Student: What is the target, and where does the binder sit?

Tutor: It is an MPN domain-containing protein from Paenibacillus rigui, possibly just one domain of it. The site is a largely hydrophobic helical stretch with neighboring loops that carry polar and acidic groups. Every structure and binding effect we discuss is computed rather than measured.

Student: Here are the sequences.

Target: MSAAMKDCISISSRLMQQIEQYCIAHLPYEACGLLLGTEAKPQTEMPLFVRRFVGIPNTAANPRRHFVMDPSVFIPYLFVPNPSHESIIGIFHSHPSAPPVPSVEDLQTSWIDVPSHWIVSIQNADQPEWQAYRYEKLHPNESGSLTRFKPLRLITTT

Starting minibinder: MSEEEEEEEELRRAARRLRRAVREDLKYYSLEEIIEILERLARKYGRQIRRLIEEIIREFREELR

The two are predicted to dock like this:
Amino acid sequence: MSAAMKDCISISSRLMQQIEQYCIAHLPYEACGLLLGTEAKPQTEMPLFVRRFVGIPNTAANPRRHFVMDPSVFIPYLFVPNPSHESIIGIFHSHPSAPPVPSVEDLQTSWIDVPSHWIVSIQNADQPEWQAYRYEKLHPNESGSLTRFKPLRLITTT
Amino acid sequence: MSEEEEEEEELRRAARRLRRAVREDLKYYSLEEIIEILERLARKYGRQIRRLIEEIIREFREELR
Repeated sequence: MSAAMKDCISISSRLMQQIEQYCIAHLPYEACGLLLGTEAKPQTEMPLFVRRFVGIPNTAANPRRHFVMDPSVFIPYLFVPNPSHESIIGIFHSHPSAPPVPSVEDLQTSWIDVPSHWIVSIQNADQPEWQAYRYEKLHPNESGSLTRFKPLRLITTT
Repeated sequence: MSEEEEEEEELRRAARRLRRAVREDLKYYSLEEIIEILERLARKYGRQIRRLIEEIIREFREELR
């Protein structure tokens, strides 16, 4: 595994618990939303830091197995900066009945430019499983190009 | 340095993200719904933001045709 700080991402255990409860409250549907925080700074070798989340309603036609973020909620976040000057550094969604591995549908998402994609598996709600990924287009100049995923190292803080 | 330039850069970044999302994932979003959301957002903001959003709306309406 690469030890580069760009392949690491930090999140507090308290925030993870809040996201878990949000996801559990949406069972049996997938929950989704945005992760806000600070981008990595090469000068200080600081990793990406997730500072808070914004839950976004899932408007997918089949919400048990797919997520589509409600555009009436996410579009304002694109155009109006949050008060803390935090950036969108991640997108999360939950898997109610699958491990924390991207599905084919997950990889077809348009959010390639976001540095991290997080999956919270709550197939066992007593022991949620977390993984974060970087998505990359194989051929970025071609429409319909396949997407790869590469795990990020999660650094959980207390 | 320039606060207005930083704001405009963020708006242009948001516009690029939205254009990409719509073009890559039209099957996931109703383009008509997105246009309505953008129209409401444009009424809420000042001329600089409104003008950029209205450019995006015109572009999306051409794609509906």

How do they meet?

Tutor: The binder has three helices, all reaching target Phe79. The first also meets target Leu78, Ser110 and Asp113, while the second lies against target Pro71, Ile75 and Pro76. Each round is compared with the reference, the best design so far.

Student: What does Arg17Glu do in the binder's first helix?

Tutor: It is predicted to destabilize the complex greatly. Arg17 only grazes target Leu78, Ile88, Asp113 and Val114, yet with glutamate no reliable binding arrangement emerges. Placing a negative charge near Asp113 probably causes repulsion.

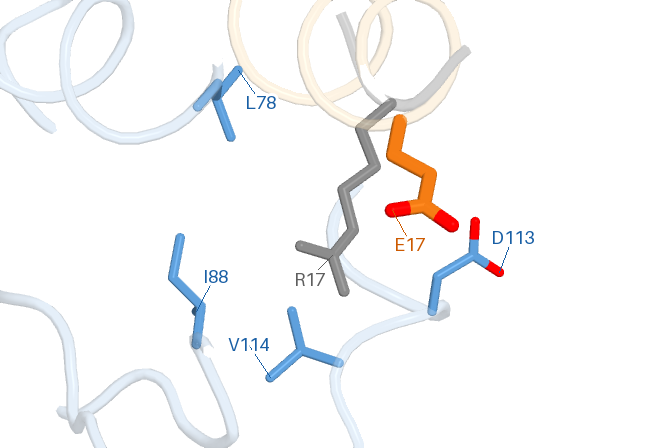
Arg17Glu is overlaid on the earlier pose near target Leu78, Ile88, Asp113 and Val114, with the old side chain gray, the new one orange and target residues blue. Throughout, dashed lines are the polar contacts of just the one model drawn; the description keeps to bonds found in a majority of the models.

Student: And Tyr28Phe with Ile34Leu?

Tutor: The pair is predicted to destabilize the complex. Binder Tyr28 packs against target Val68 and hydrogen-bonds to Glu105, whereas phenylalanine, lacking the hydroxyl, keeps no steady contact. In the second helix, Ile34 rests on target Pro71 and Ile75, which leucine only brushes. Either loss could be responsible.

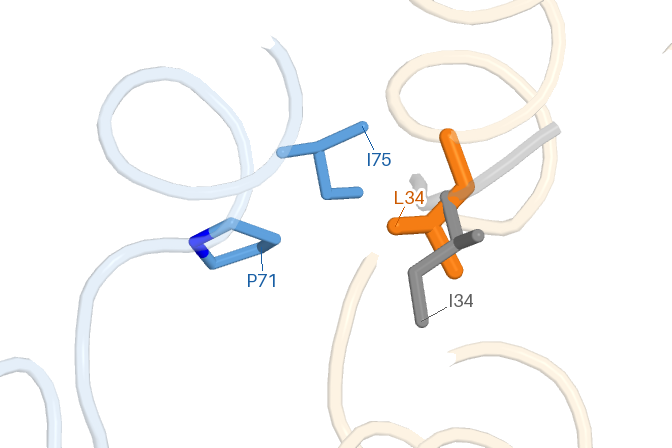
Ile34Leu is shown with target Pro71 and Ile75.

Student: How about Ala14Leu with Ala15Glu, both in the first helix?

Tutor: Strong destabilization is predicted. Binder Ala14 sits against target Leu78 and Phe79, and Ala15 skims Phe79, but the variant cannot be placed with confidence. Leucine may fit poorly, or glutamate may bring charge too near a hydrophobic surface; this round cannot separate them.

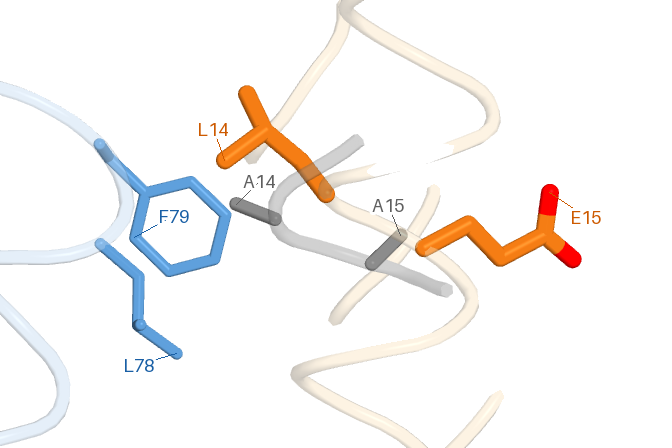
Ala14Leu and Ala15Glu appear beside target Leu78 and Phe79.

Student: What follows from Leu11Gln with Tyr45Gln?

Tutor: Together they are predicted to stabilize the complex, and this design becomes the reference. Leu11, in the binder's first helix, packs against target Phe79, and Tyr45, in a loop, against target Val80. Both glutamines make only faint contact with those partners. Polar groups may suit these edge positions, but reduced packing does not itself explain the gain.

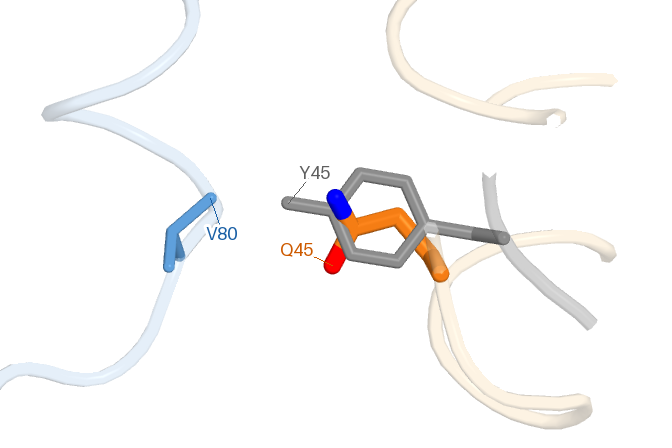
Tyr45Gln is shown next to target Val80.

Student: What about Glu7Leu with Leu38Tyr?

Tutor: The prediction is a large destabilization. Binder position 7 has no steady target contact either way. In the second helix, Leu38 now lightly touches target Ile75 and Phe79, while tyrosine presses on Ile75. The binder shifts: its Glu24 gains a hydrogen bond to target Ser110, but its Ala14 leaves target Leu78, and its Arg17 loses the Trp111 packing and Asp113 salt bridge it has in the reference. The bulky ring is the likelier cause, though it is not tested alone.

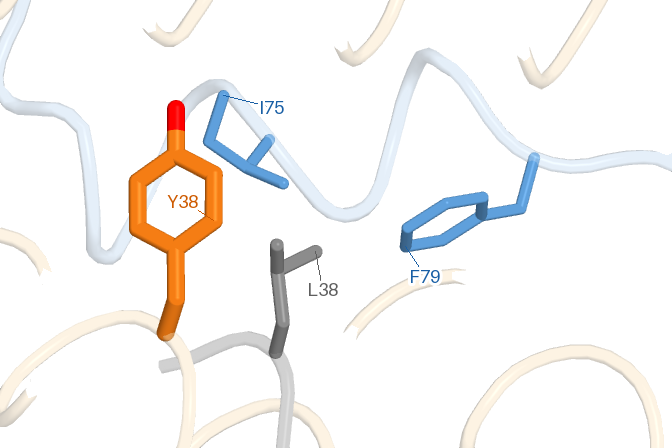
Leu38Tyr is shown with target Ile75 and Phe79.

Student: And Arg20Gln on its own?

Tutor: This substitution is predicted to destabilize the complex sharply. Arg20, in the binder's first helix, lies against target Ser110 and forms a salt bridge with Asp113. Glutamine instead hydrogen-bonds to Asp113 and leans on target Trp111. Binder Arg17 gains a hydrogen bond to the target's Ile88 backbone and binder Leu18 packs against Leu78, but binder Asp25 loses its bond to Ser110. The new contacts apparently fail to repay those lost.

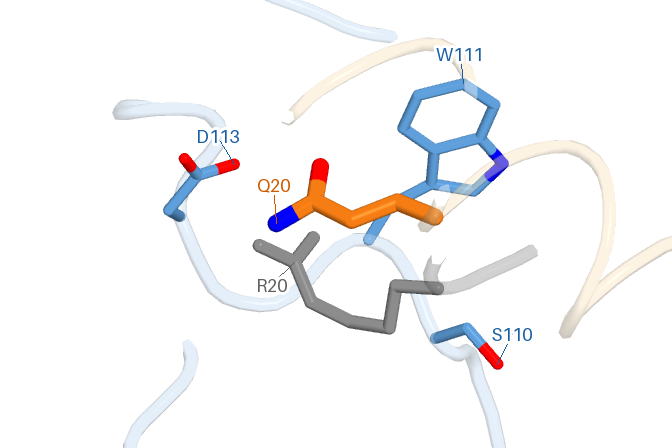
Arg20Gln appears among target Ser110, Trp111 and Asp113.

Student: What happens with Leu38Arg?

Tutor: The complex is predicted to be far less stable. Binder Leu38's light contacts with target Ile75 and Phe79 give way to no dependable pose at all. Arginine is long and charged, which probably suits these hydrophobic surroundings badly. Together with the tyrosine variant, it suggests limited room here.

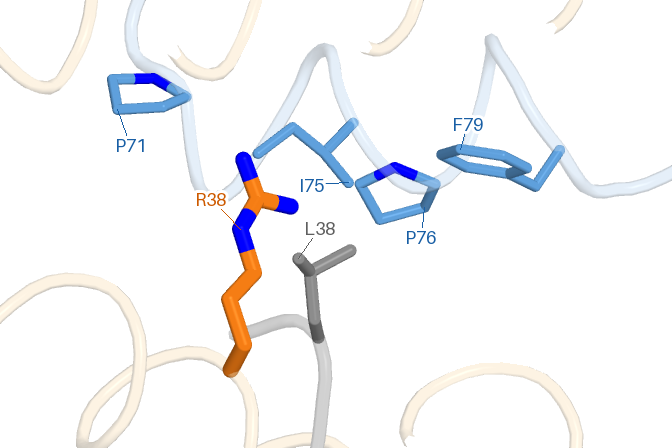
Leu38Arg is overlaid on the earlier pose near target Pro71, Ile75, Pro76 and Phe79.

Student: How do Glu3Gly and Ala15Gly fare?

Tutor: They are predicted to destabilize the complex substantially. Binder Glu3 packs against and hydrogen-bonds to target His85, and glycine loses that hold. Position 15 only skims target Phe79 before and after. Glycine also favors flexibility over helix formation, so both substitutions might loosen the first helix.

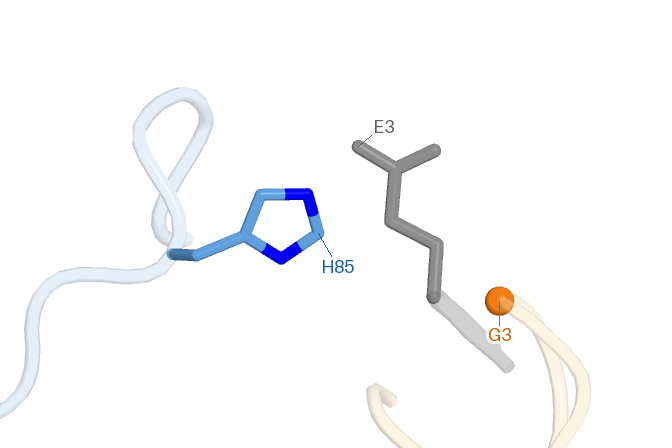
Glu3Gly is shown with target His85.

Student: What does Asp25Glu do?

Tutor: A large destabilization is predicted. Asp25, late in the binder's first helix, hydrogen-bonds to target Ser110, while the glutamate variant finds no convincing placement. The charge is unchanged, so the extra methylene probably puts the carboxylate where it cannot be accommodated.

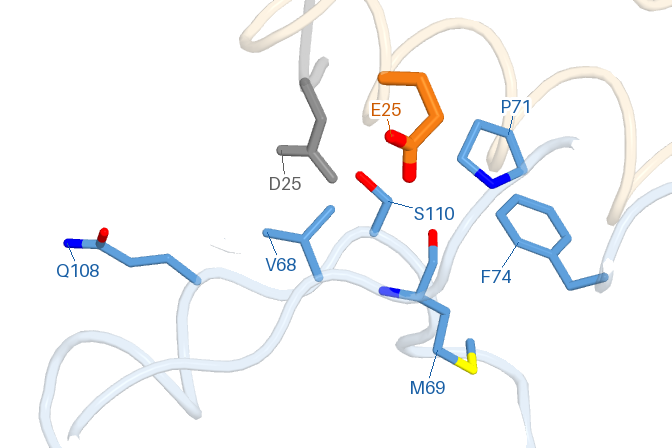
Asp25Glu is overlaid on the earlier pose near target Val68, Met69, Pro71, Phe74, Gln108 and Ser110.

Student: And Arg17Asp?

Tutor: It is predicted to destabilize the complex severely. In the reference, binder Arg17 packs against target Trp111 and pairs with Asp113; with aspartate, the pose becomes uncertain. Both acids now give the same result, suggesting that this spot favors a long, positive side chain.

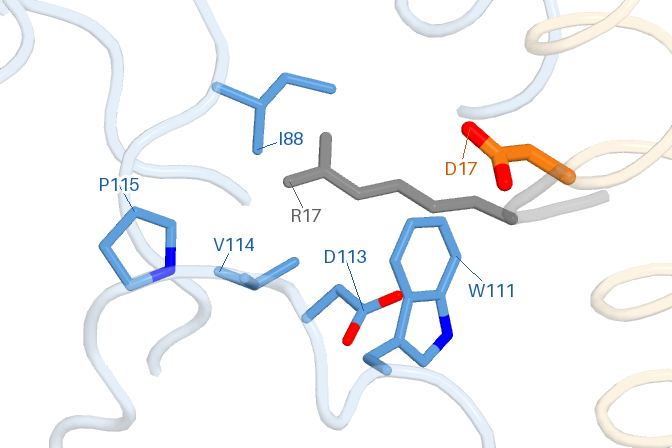
Arg17Asp is shown with target Ile88, Trp111, Asp113, Val114 and Pro115.

Student: What about Leu41Met in the binder's second helix?

Tutor: Predicted stability falls a long way. Both side chains pack against target Ile75, Pro76 and Phe79. Elsewhere, binder Leu18 gains contact with target Leu78, and binder Ile49 loses target Pro81. Methionine's flexibility may be a cost, but these contacts hardly explain so large an effect.

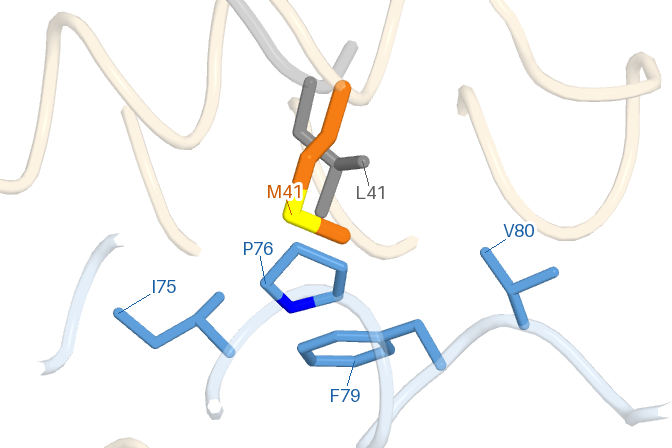
Leu41Met appears beside target Ile75, Pro76, Phe79 and Val80.

Student: What comes of Ala14Met with Arg20Thr?

Tutor: This pair is predicted to stabilize the complex and joins the two glutamines in the reference. Binder Met14 keeps alanine's packing against target Phe79, but not Leu78. Thr20 gives up the Asp113 salt bridge and rests on target Ser110 and Trp111. The binder shifts, so its Ala21 meets Trp111 and its Glu24 hydrogen-bonds to Ser110's side chain and backbone. Meanwhile, binder Leu18, Asp25 and Ile34 lose their contacts with target Ile75, Ser110 and Pro71, respectively. Compact threonine may allow a closer fit than glutamine does, though neither substitution can take sole credit. That salt bridge is evidently dispensable in this arrangement.

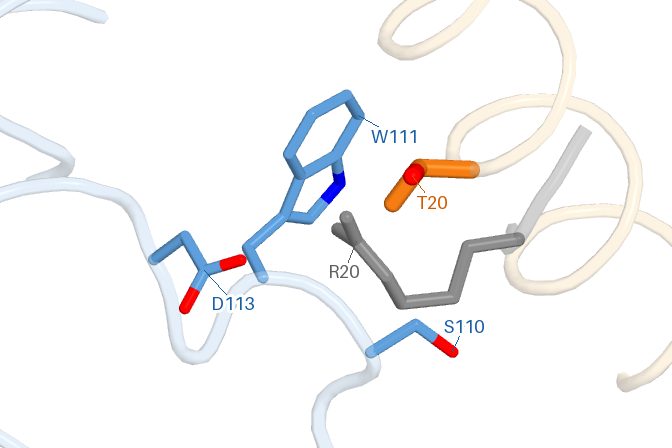
Arg20Thr is shown with target Ser110, Trp111 and Asp113.

Student: And Leu18Pro with Thr20Leu?

Tutor: They are predicted to destabilize the complex heavily. Binder Leu18 packs against target Phe79, and Thr20 against Ser110 and Trp111, but the variant has no trustworthy pose. Proline lacks the backbone hydrogen a helix needs, making it a natural suspect, although leucine could also crowd the target's loop.

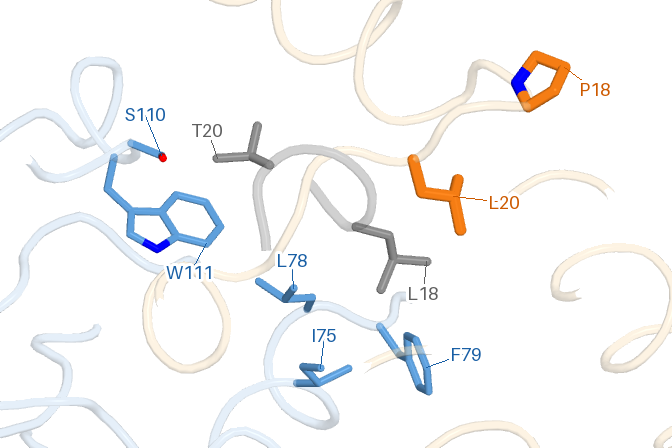
Leu18Pro and Thr20Leu are overlaid on the earlier pose near target Ile75, Leu78, Phe79, Ser110 and Trp111.

Student: How about Arg13His with Met14Ile?

Tutor: Predicted stability is essentially unchanged, so the reference stays. Histidine loses binder Arg13's salt bridge to target Glu39, while isoleucine packs against target Phe79 as methionine does. Unless the effects cancel, that bridge matters little. Position 14 also tolerates a branched side chain here, so bulk alone is a doubtful explanation for the earlier Ala14Leu and Ala15Glu result.

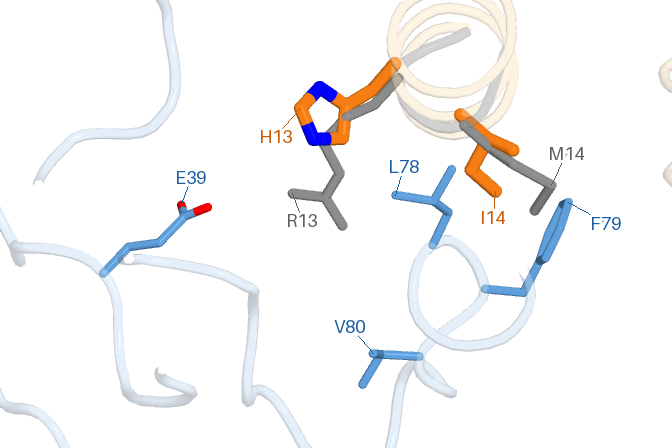
Arg13His and Met14Ile appear with target Glu39, Leu78, Phe79 and Val80.

Student: What does Leu41Ile do?

Tutor: It is predicted to stabilize the complex and is carried into the reference. Binder Ile41 retains the packing against target Ile75 and Pro76 but drops Phe79. Isoleucine branches closer to the backbone, which may fit this surface better than leucine or methionine. Shape seems to matter more than touching additional residues.

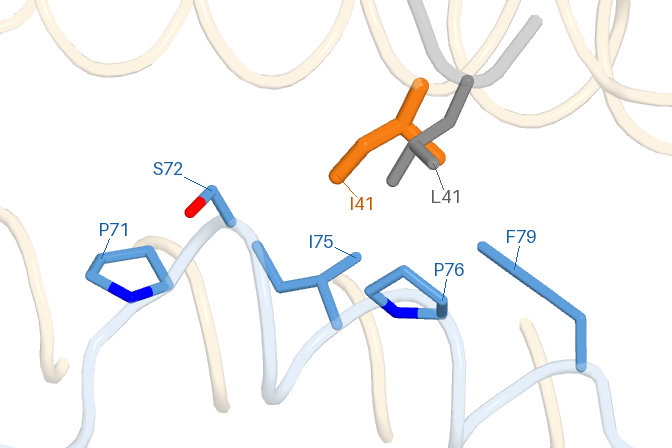
Leu41Ile is shown with target Pro71, Ser72, Ile75, Pro76 and Phe79.

Student: And Ala21Glu with Leu52Pro?

Tutor: Major destabilization is predicted. Binder Ala21 nestles against target Trp111, and Leu52 grazes target Phe79; after the substitutions, no credible pose remains. Glutamate may force charge into a tight hydrophobic contact, and proline may break the binder's third helix. Either could suffice.

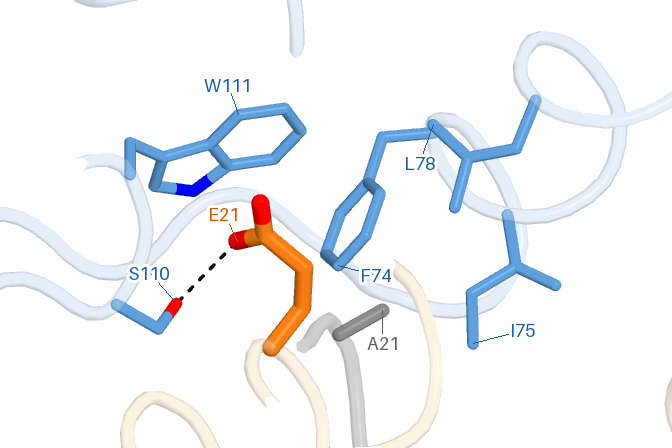
Ala21Glu is shown with target Phe74, Ile75, Leu78, Ser110 and Trp111.

Student: Which design is best overall?

Tutor: The one carrying Leu11Gln, Ala14Met, Arg20Thr, Leu41Ile and Tyr45Gln. It is predicted to form a far more stable complex than the starting design, with a confidently modelled interface.

Final design: MSEEEEEEEEQRRMARRLRTAVREDLKYYSLEEIIEILERIARKQGRQIRRLIEEIIREFREELR

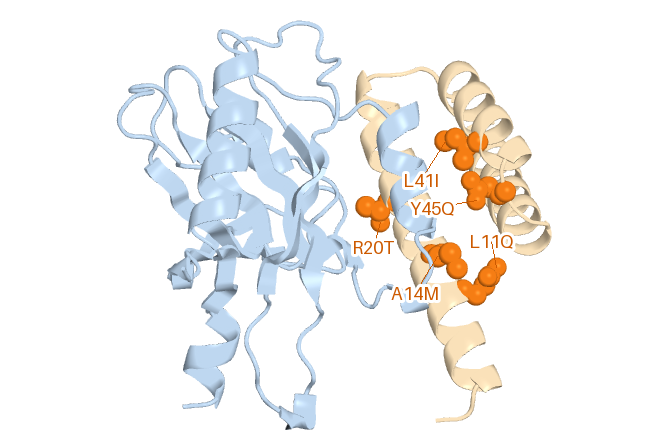
The whole final complex shows the target in pale blue and the binder in pale orange, with side chains that differ from the start as orange spheres.

Student: So what does this target want from a binder?

Tutor: The predictions favor well-fitted hydrophobic side chains along the target's helical patch. Binder Leu18, Ile49 and Ile53 cover target Phe79, while binder Ile37, Leu38 and Ile41 cover the stretch from Pro71 to Pro76. Binder Tyr28 and Tyr29 add packing against target Val68 and Pro71, and positions 11 and 45 can be polar.

Around target Trp111, they favor arginine at binder position 17, which ultimately also reaches target Leu78 and the Ile88 backbone, and small residues such as Thr20, alongside Met14, and Ala21. Binder Glu24 and Lys27 supply hydrogen bonds to target Ser110.

They disfavor acids at binder position 17, glutamine at 20, glutamate at 25, arginine at 38 and methionine at 41. Tyrosine at 38, and glycine or proline within helices, also look risky, although that evidence comes only from paired substitutions.